Q: The target is 21K from Gammaproteobacteria, possibly one domain of it: MDSSQLPKLGEGDYYWKDLMGCQVVTTEGYGLGKVIDMMETGSNDVLVIKANLKDAFGIKERLVPFLDGQVIKKVDLATRTIEVDWDPGF

The starting antibody Fv is: VH: EVQLVESGGGLVQPDGSLRLSCAVSGYTDLNLYFINWIRQAPGKGLEWVASVLFDLFKRYNPSVKGRITISRDDSKNTFYLQMNSLRAEDTAVYYCARSSVSPSKRGFDVWGQGTLVTVSS VL: DIQLTQSPSSLSASVGDRVTITCRASQSITLGSRNSLNWYQQKPGKAPKLLIYAASTLQSGVPSRFSGSGSGTDFTLTISSLQPEDFATYYCQQYFSPVLTFGQGTKVEIK

Here is the predicted structure of the unmutated complex.
């Protein structure tokens, strides 16, 4: 199957498979973890993130809404990095 | 103009239940804002109760966890605070307020007028 | 939970006075350049009104005599020249933790 035919996410049009394994970092430089899944809700798609070991907030898994522009600030598939405006403790 | 209007307050007996509503009017994308409940006992300060984004990202004050549930109507624009096993210390004015999903702008920038809940023994 | 302690709990001041209110957090609420602290004004019988968000950013429509500063555990709200409409109770609030907390409030009264 051509990857151009797979589901796309919000503005910026990213394929779900392209986001898997990306490192997620806040705009303040805090590493939230690695994308392990995408979740479709009735409202928006959600990144499922496995937190790094010894996470400073004691979190093992995070959900981050894929709100392009508002929460999702940059998706850099070359470096496998997603920059988000999100609370690490949330 | 975005407005939030609380309703459902009133007099309730201890161990009773009450459901508060927060109706959002004006044109806004509620997917970009948390809806929050904040309460204030007579003559006291402000206490955060619960927050929700969509009907998924939910947080509760530990002091009310297990007795209070926040939710959103699936048809949108209305949020609920279900309060069970009510106690005298739950007597307060209950406000709903919104806050941006963006932590750089996360103030409670629009508030309702509040609704009074009185739990009398 | 992150406790916020405001000082003073109350004060009396005259129109034209410079007023300073402090808020101390029980642990740092700063990550990088983000200070997760807001300030609100509340008048009797009314809902609170947002004055300052992110410690130092003035909310739209709020007069420039209000300013906020600080980082880490120590934050300050300043009113440079108190006006009659500024007699109210002021609250700080943090959102660093998923459990949101407010300071106990500072009442500013007419001297």
């Amino acid at each position: 199957m051509d990857s151009s035919q797979l589901p796309k996410l919000g503005e910026g049009d990213y394929y779900w498979k392209d986001l898997m394994g990306c490192q997620v970092v806040t705009t303040e430089g805090y590493g939230l973890g690695k994308v392990i899944d995408m979740m479709e809700t009735g409202s928006n798609d959600v990144l499922v993130i496995k937190a790094n070991l010894k996470d400073a907030f004691g979190i093992k898994e995070r959900l981050v809404p894929f709100l392009d522009g508002q929460v999702i600030k940059k998706v850099d598939l070359a470096t496998r990095t997603i920059e988000v405006d999100w609370d690490p403790g949330f | 103009e975005v407005q939030l209007v609380e309703s459902g307050g009133g007099l309730v007996q201890p161990d009773g239940s009450l459901r508060l509503s927060c109706a959002v009017s004006g044109y806004t994308d509620l997917n970009l804002y948390f809806i929050n409940w904040i309460r204030q006992a007579p003559g006291k300060g402000l206490e955060w109760v619960a927050s929700v984004l969509f009907d998924l990202f939910k947080r509760y004050n530990p002091s009310v966890k297990g007795r209070i549930t926040i939710s959103r109507d699936d048809s949108k624009n209305t949020f609920y605070l279900q309060m069970n096993s009510l106690r005298a210390e739950d007597t307060a004015v209950y406000y709903c307020a919104r806050s941006s999903v963006s932590p750089s702008k996360r103030g409670f920038d629009v508030w309702g007028q509040g609704t009074l809940v009185t739990v009398s023994s | 939970d992150i406790q916020l302690t405001q000082s003073p709990s109350s004060l009396s001041a005259s129109v034209g006075d410079r007023v300073t209110i402090t808020c101390r957090a029980s642990q740092s609420i700063t990550l990088g350049s983000r200070n997760s602290l807001n300030w609100y004004q509340q008048k009797p019988g009314k809902a609170p009104k947002l004055l300052i968000y992110a410690a130092s950013t003035l909310q739209s429509g709020v007069p420039s005599r209000f300013s906020g500063s600080g980082s880490g555990t120590d934050f300050t709200l300043t009113i440079s020249s108190l006006q009659p409409e500024d007699f109210a109770t002021y609250y700080c609030q943090q959102y660093f933790s998923p459990v949101l907390t407010f300071g106990q409030g500072t009442k500013v009264e007419i001297k």

Where do they meet?

A: The heavy chain covers a hydrophobic patch around L63, P65, L67 and F90, while CDR-H3 and CDR-L1 face the acidic E28, D85 and D87. Antibody residues carry H: or L:, target residues have no prefix, and numbering is sequential along each chain. Every structure, gain, loss and tie here is computed rather than measured.

Q: What is the impact of H:F54→V + L:F96→Y on binding strength?

A: Predicted binding strength decreases. Originally, H:F54 in CDR-H2 rests against S43, N44, P65 and L67, and L:F96 in CDR-L3 against the target's F57. The variant has no reliable pose, so neither mutation can be singled out.

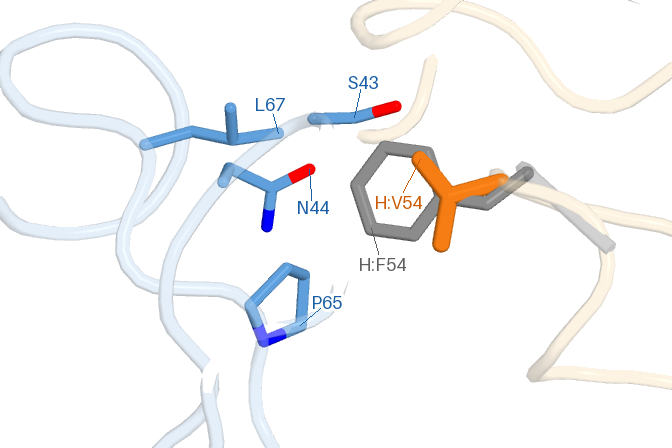
Position H:F54→V near S43, N44, P65 and L67, with the old side chain gray, the new one orange and target residues blue. Each close-up shows one of several predicted models, with close polar atoms joined by dashes; the text goes by what most predictions agree on, which may be fewer bonds.

Q: Would L:S36→Y hurt how the antibody sticks?

A: No, likely no real effect in the prediction. This CDR-L1 serine has no steady contact, and tyrosine only grazes D87 and P88, while L:R34 loses its hydrogen bond to T27. The starting design remains the running best.

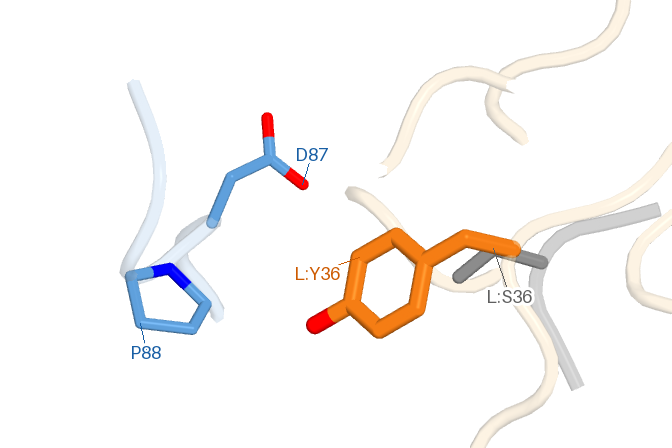
L:S36→Y beside D87 and P88.

Q: Summarise the consequence of H:F57→I.

A: Enhanced predicted binding. In CDR-H2, isoleucine keeps L63, P65 and F90 but gives up V46 and W86. Neighbours fill in: H:F34 reaches W86, H:L53 reaches P65, and H:F54 trades S43 for V46. The smaller hydrophobe may let them settle closer. This becomes the running best.

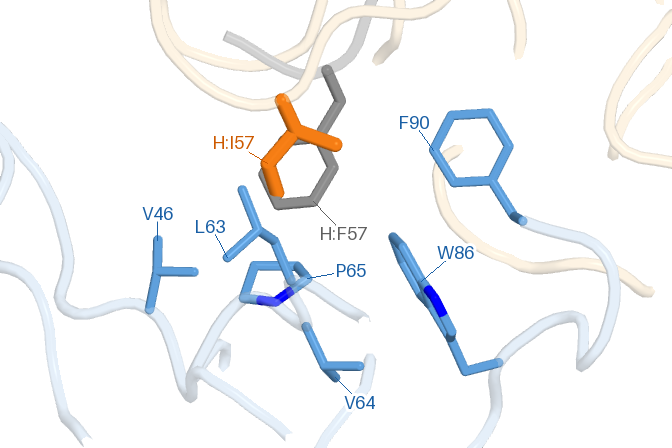
H:F57→I among V46, L63, P65, W86 and F90.

Q: Does H:P103→A compromise recognition?

A: No, modelled recognition improves. Alanine keeps this CDR-H3 position against D85, W86 and D87, and adds backbone hydrogen bonds to D85. H:S104 now also bonds to D85, and H:S102 to the Q70 backbone. Proline has no backbone NH to donate, so removing it plausibly enables this network. The mutation is kept.

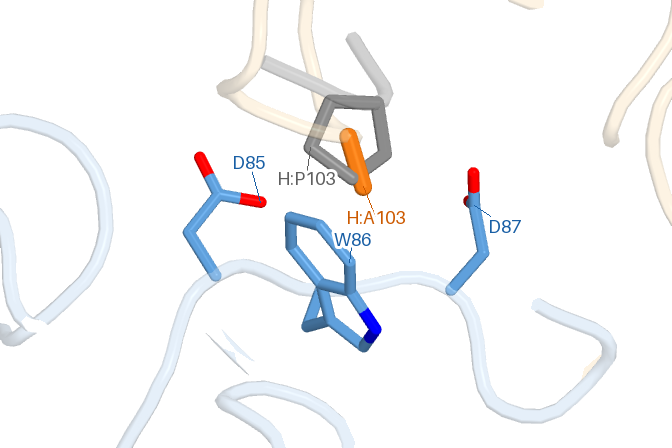
H:P103→A against D85, W86 and D87.

Q: How does affinity change with H:A103→K?

A: Predicted affinity falls sharply. Lysine gains a salt bridge to E28, but the position's bonds to D85 disappear, as does the one from H:S102 to Q70. Even on an acidic surface, a long positive side chain seems to dislodge a closely fitted loop. Alanine stays.

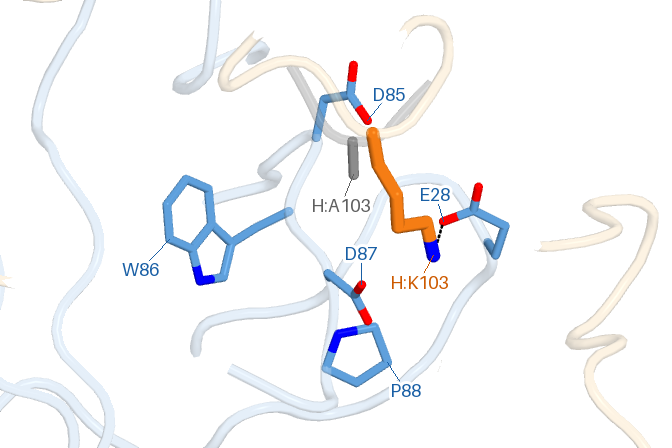
H:A103→K with E28, D85, W86 and D87.

Q: Identify the impact of H:I35→M + H:F54→G.

A: Computed binding strength decreases. Neither residue at H:35, in CDR-H1, holds a target contact. H:F54 covers T41, N44, V46, P65 and L67 in the running best, whereas glycine just brushes S43. Losing the ring is the likelier cause, though the mutations are not separated. Both are dropped.

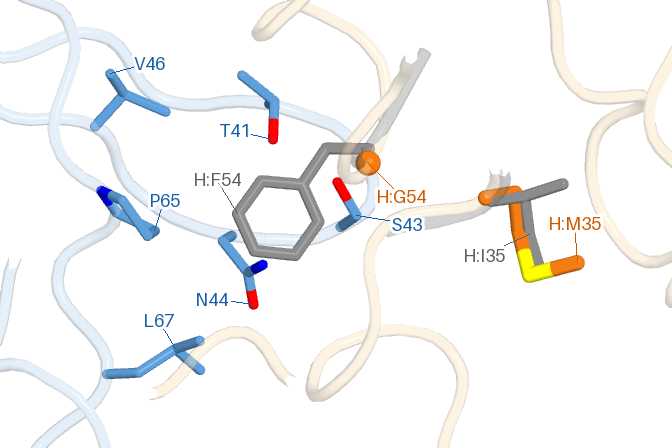
H:F54→G, from the variant with H:I35→M, near T41, N44, V46, P65 and L67.

Q: Would H:S104→D hurt?

A: Yes, it's predicted to hurt. This CDR-H3 serine bonds to D85 through both backbone and side chain. Aspartate loses those bonds and puts a negative charge beside another, which probably repels. The salt bridge from L:R34 to E28 goes too. Serine stays.

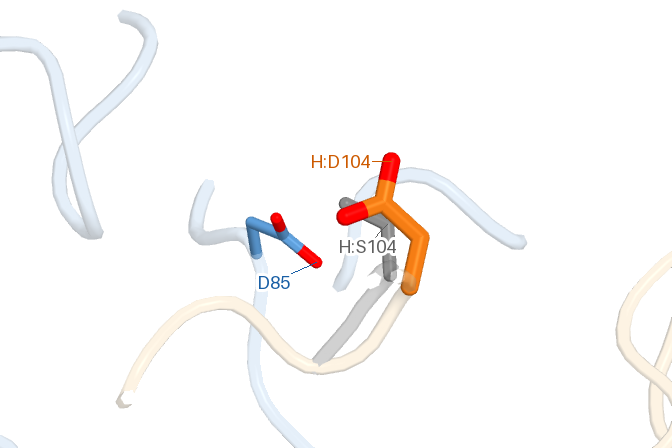
H:S104→D next to D85.

Q: What does H:V101→Y mean for binding?

A: Essentially unaltered binding, as modelled. In CDR-H3, valine sits against L67 and V71. Tyrosine leaves L67, lies along Q70, V71 and D85, and bonds to the Q70 backbone, which H:S102 releases. It looks like an even exchange, and valine is retained.

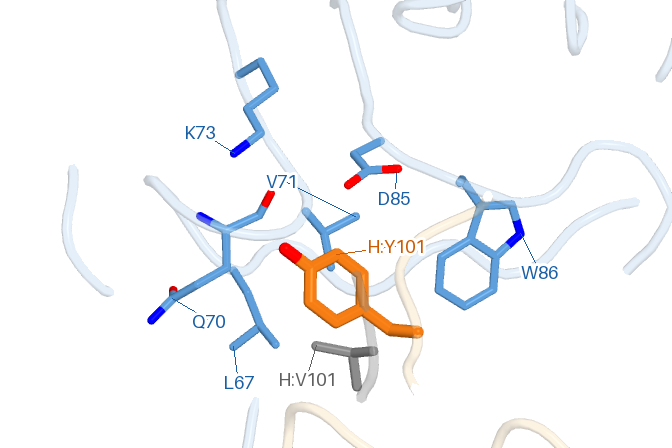
H:V101→Y near L67, Q70, V71 and D85.

Q: Does L:S36→Y compromise recognition on the current running best?

A: No, predicted recognition improves. Where serine makes no lasting contact, tyrosine now hydrogen-bonds to E28 and leans on P88. L:F96 also gains P88 and a backbone bond to G89, although L:R34 loses a salt bridge to D87. The mutation was neutral before, so the two heavy-chain changes may have brought it into position. It is carried forward.

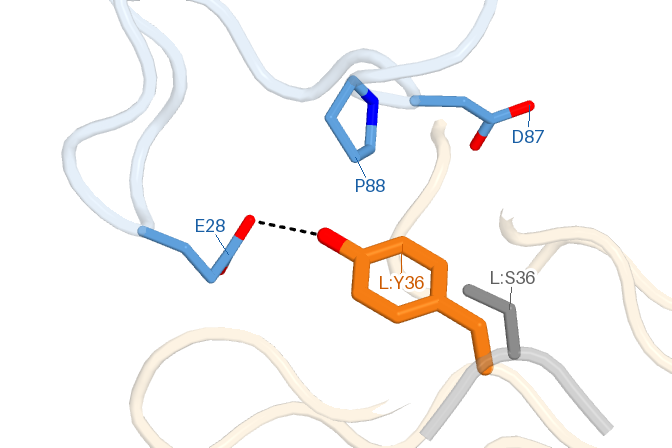
L:S36→Y with E28, D87 and P88.

Q: Describe the change in affinity from H:R59→I.

A: Predicted affinity falls steeply. Both side chains touch F90 from CDR-H2, so that contact does not explain it. Nearby H:I57 loses V46, P65 and F90, suggesting that arginine helps keep the loop seated. Arginine stays.

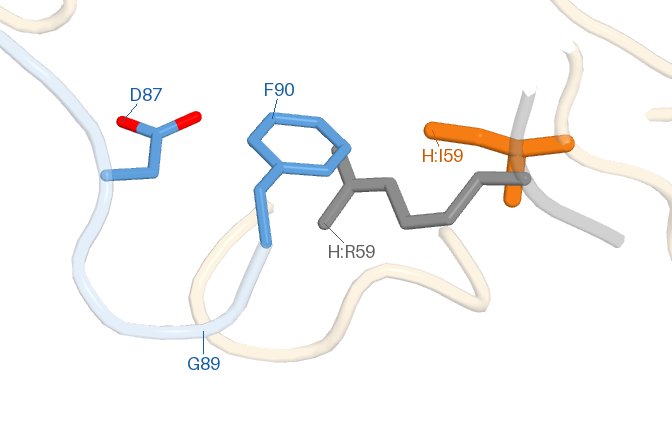
H:R59→I beside G89 and F90.

Q: What is the impact of L:Y36→V?

A: Modelled binding strength decreases. Valine gives up the E28 bond and the P88 packing, and only skims D87. L:S33 picks up bonds to E28, apparently without compensating. Tyrosine's reach and hydroxyl seem to matter, and it stays.

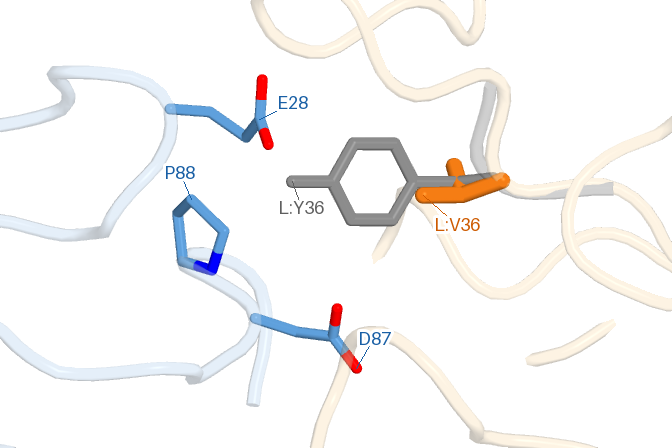
L:Y36→V near E28, D87 and P88.

Q: Would L:F96→Y alone hurt?

A: No, no real effect is expected. Either ring lies against the target's F57 and P88, with the same backbone bond to G89. That points to H:F54→V as the trouble in the first variant, though the background differs. Phenylalanine is retained.

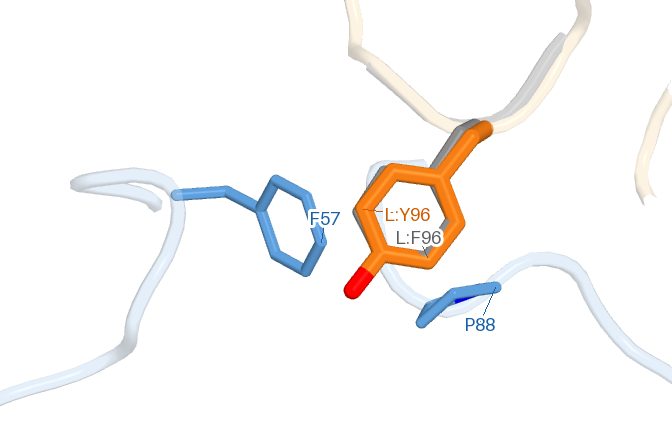
L:F96→Y against the target's F57 and P88.

Q: Summarise the consequence of H:V101→L.

A: Reduced predicted binding. Leucine keeps V71 but loses L67, and CDR-H2 sheds contacts with T41 and V46. Tyrosine also lost L67 but made new contacts in return, so shape appears to count for more than hydrophobicity. Valine stays.

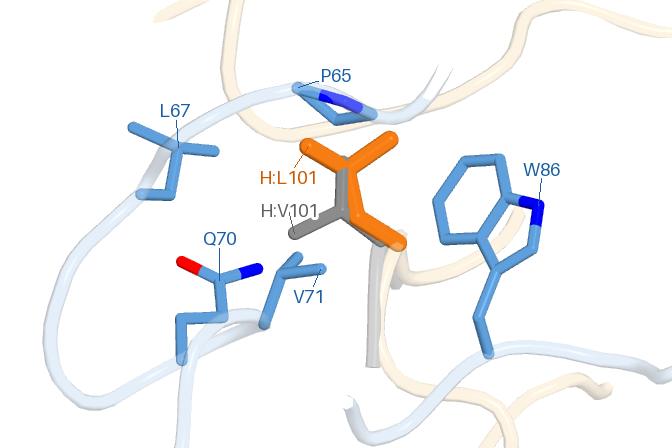
H:V101→L near L67 and V71.

Q: Does L:F96→D compromise recognition?

A: Yes, computed recognition is compromised. Aspartate still touches the target's F57 but loses P88 and the G89 backbone bond. A short, charged side chain probably suits this nonpolar spot less than either ring. It is not kept.

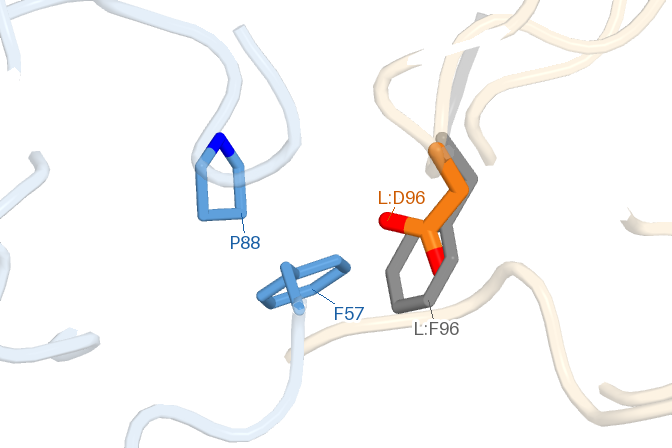
L:F96→D by the target's F57 and P88.

Q: How does affinity respond to H:A103→S + L:Y95→H?

A: Predicted affinity rises. Serine preserves alanine's contacts and adds a hydrogen bond to D87. In CDR-L3, histidine keeps tyrosine's packing against D87 and also bonds to it, while H:R106 gains packing there. Extra donors plausibly suit the carboxylate, but the credit belongs to the pair. Both join the running best.

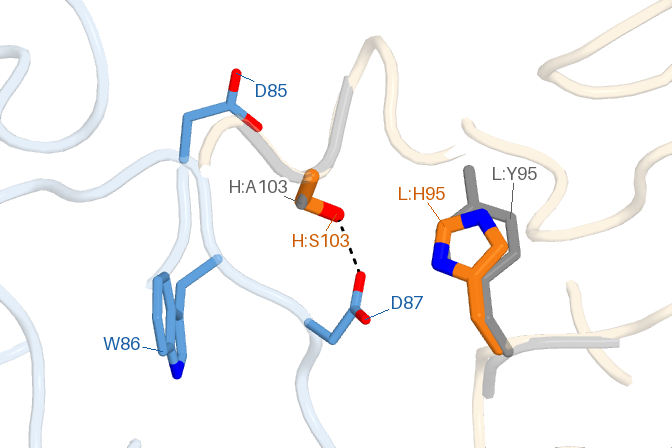
H:A103→S + L:Y95→H at the stretch of D85, W86 and D87.

Q: Identify the impact of H:S103→G.

A: Predicted binding strength is about the same. Glycine loses serine's packing and its D87 bond, yet keeps the backbone bonds to D85. Those seem to be this position's main job, which hints that L:H95 contributes to the preceding gain. Serine is retained.

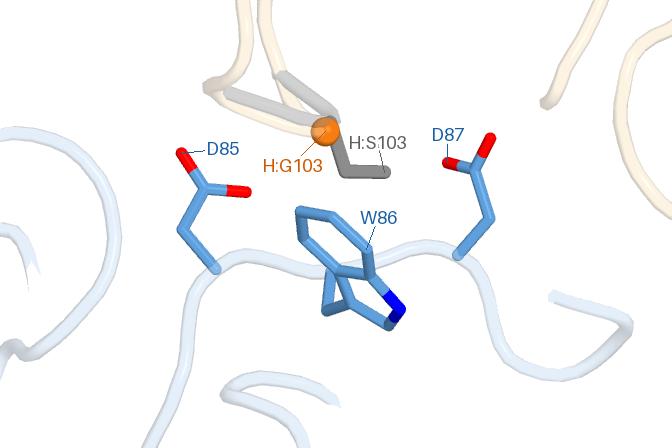
H:S103→G alongside D85, W86 and D87.

Q: Would H:F34→M hurt?

A: No, the prediction shows little effect. In CDR-H1, phenylalanine touches W86 and F90. Methionine keeps F90 while H:R106 takes up W86, so a flexible hydrophobe seems adequate. The running best is unchanged.

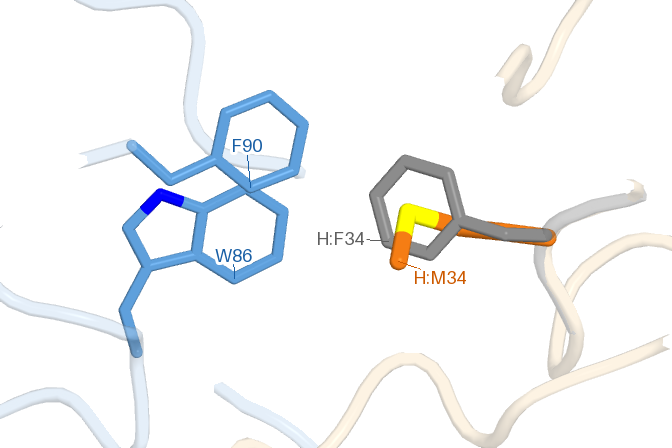
H:F34→M near W86 and F90.

Q: And the consequence of L:S97→T?

A: Essentially unaltered predicted binding. This CDR-L3 serine only grazes the target's F57 and G89. Threonine, with its extra methyl, packs against that phenylalanine, while H:L56 loses L63, for no apparent net benefit. Serine stays.

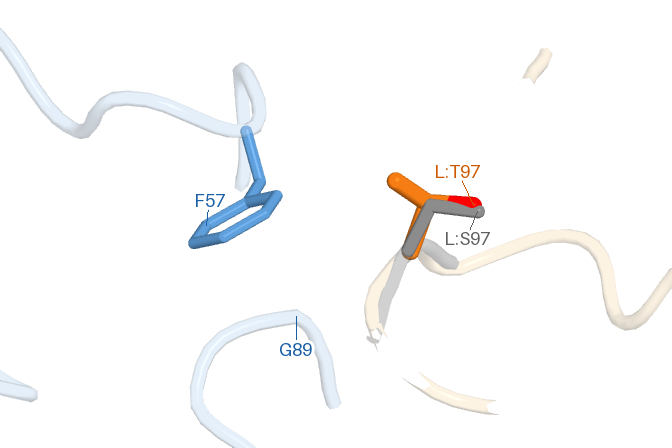
L:S97→T by the target's F57 and G89.

Q: Which design is best overall?

A: The one carrying H:F57→I + H:P103→S + L:S36→Y + L:Y95→H, predicted to bind far better than the start, with a confidently modelled interface: VH: EVQLVESGGGLVQPDGSLRLSCAVSGYTDLNLYFINWIRQAPGKGLEWVASVLFDLIKRYNPSVKGRITISRDDSKNTFYLQMNSLRAEDTAVYYCARSSVSSSKRGFDVWGQGTLVTVSS VL: DIQLTQSPSSLSASVGDRVTITCRASQSITLGSRNYLNWYQQKPGKAPKLLIYAASTLQSGVPSRFSGSGSGTDFTLTISSLQPEDFATYYCQQHFSPVLTFGQGTKVEIK

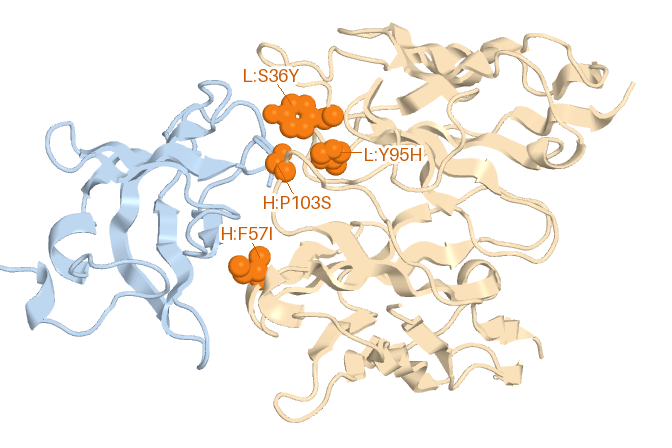
The final complex, with the target pale blue, the antibody pale orange and side chains that differ from the start as orange spheres.

Q: What does this target want from a binder?

A: On the patch formed by V46, L63, P65, L67 and V71, the predictions favor fitted hydrophobes: phenylalanine at H:54, isoleucine at H:57, and valine at H:101, where tyrosine is tolerated. Beside F90 they favor arginine at H:59 and phenylalanine or methionine at H:34. Against the target's F57 and P88, they favor an aromatic at L:96.

The acidic side favors hydrogen-bond donors and well-placed arginines. That means a small residue with a free backbone NH at H:103 and serine at H:104 for D85, L:H95 and H:R106 for D87, and L:Y36 and L:R34 for E28.

The predictions argue against proline or lysine at H:103, aspartate at H:104 or L:96, isoleucine at H:59, leucine at H:101, valine at L:36, and probably any small residue in place of the H:54 ring.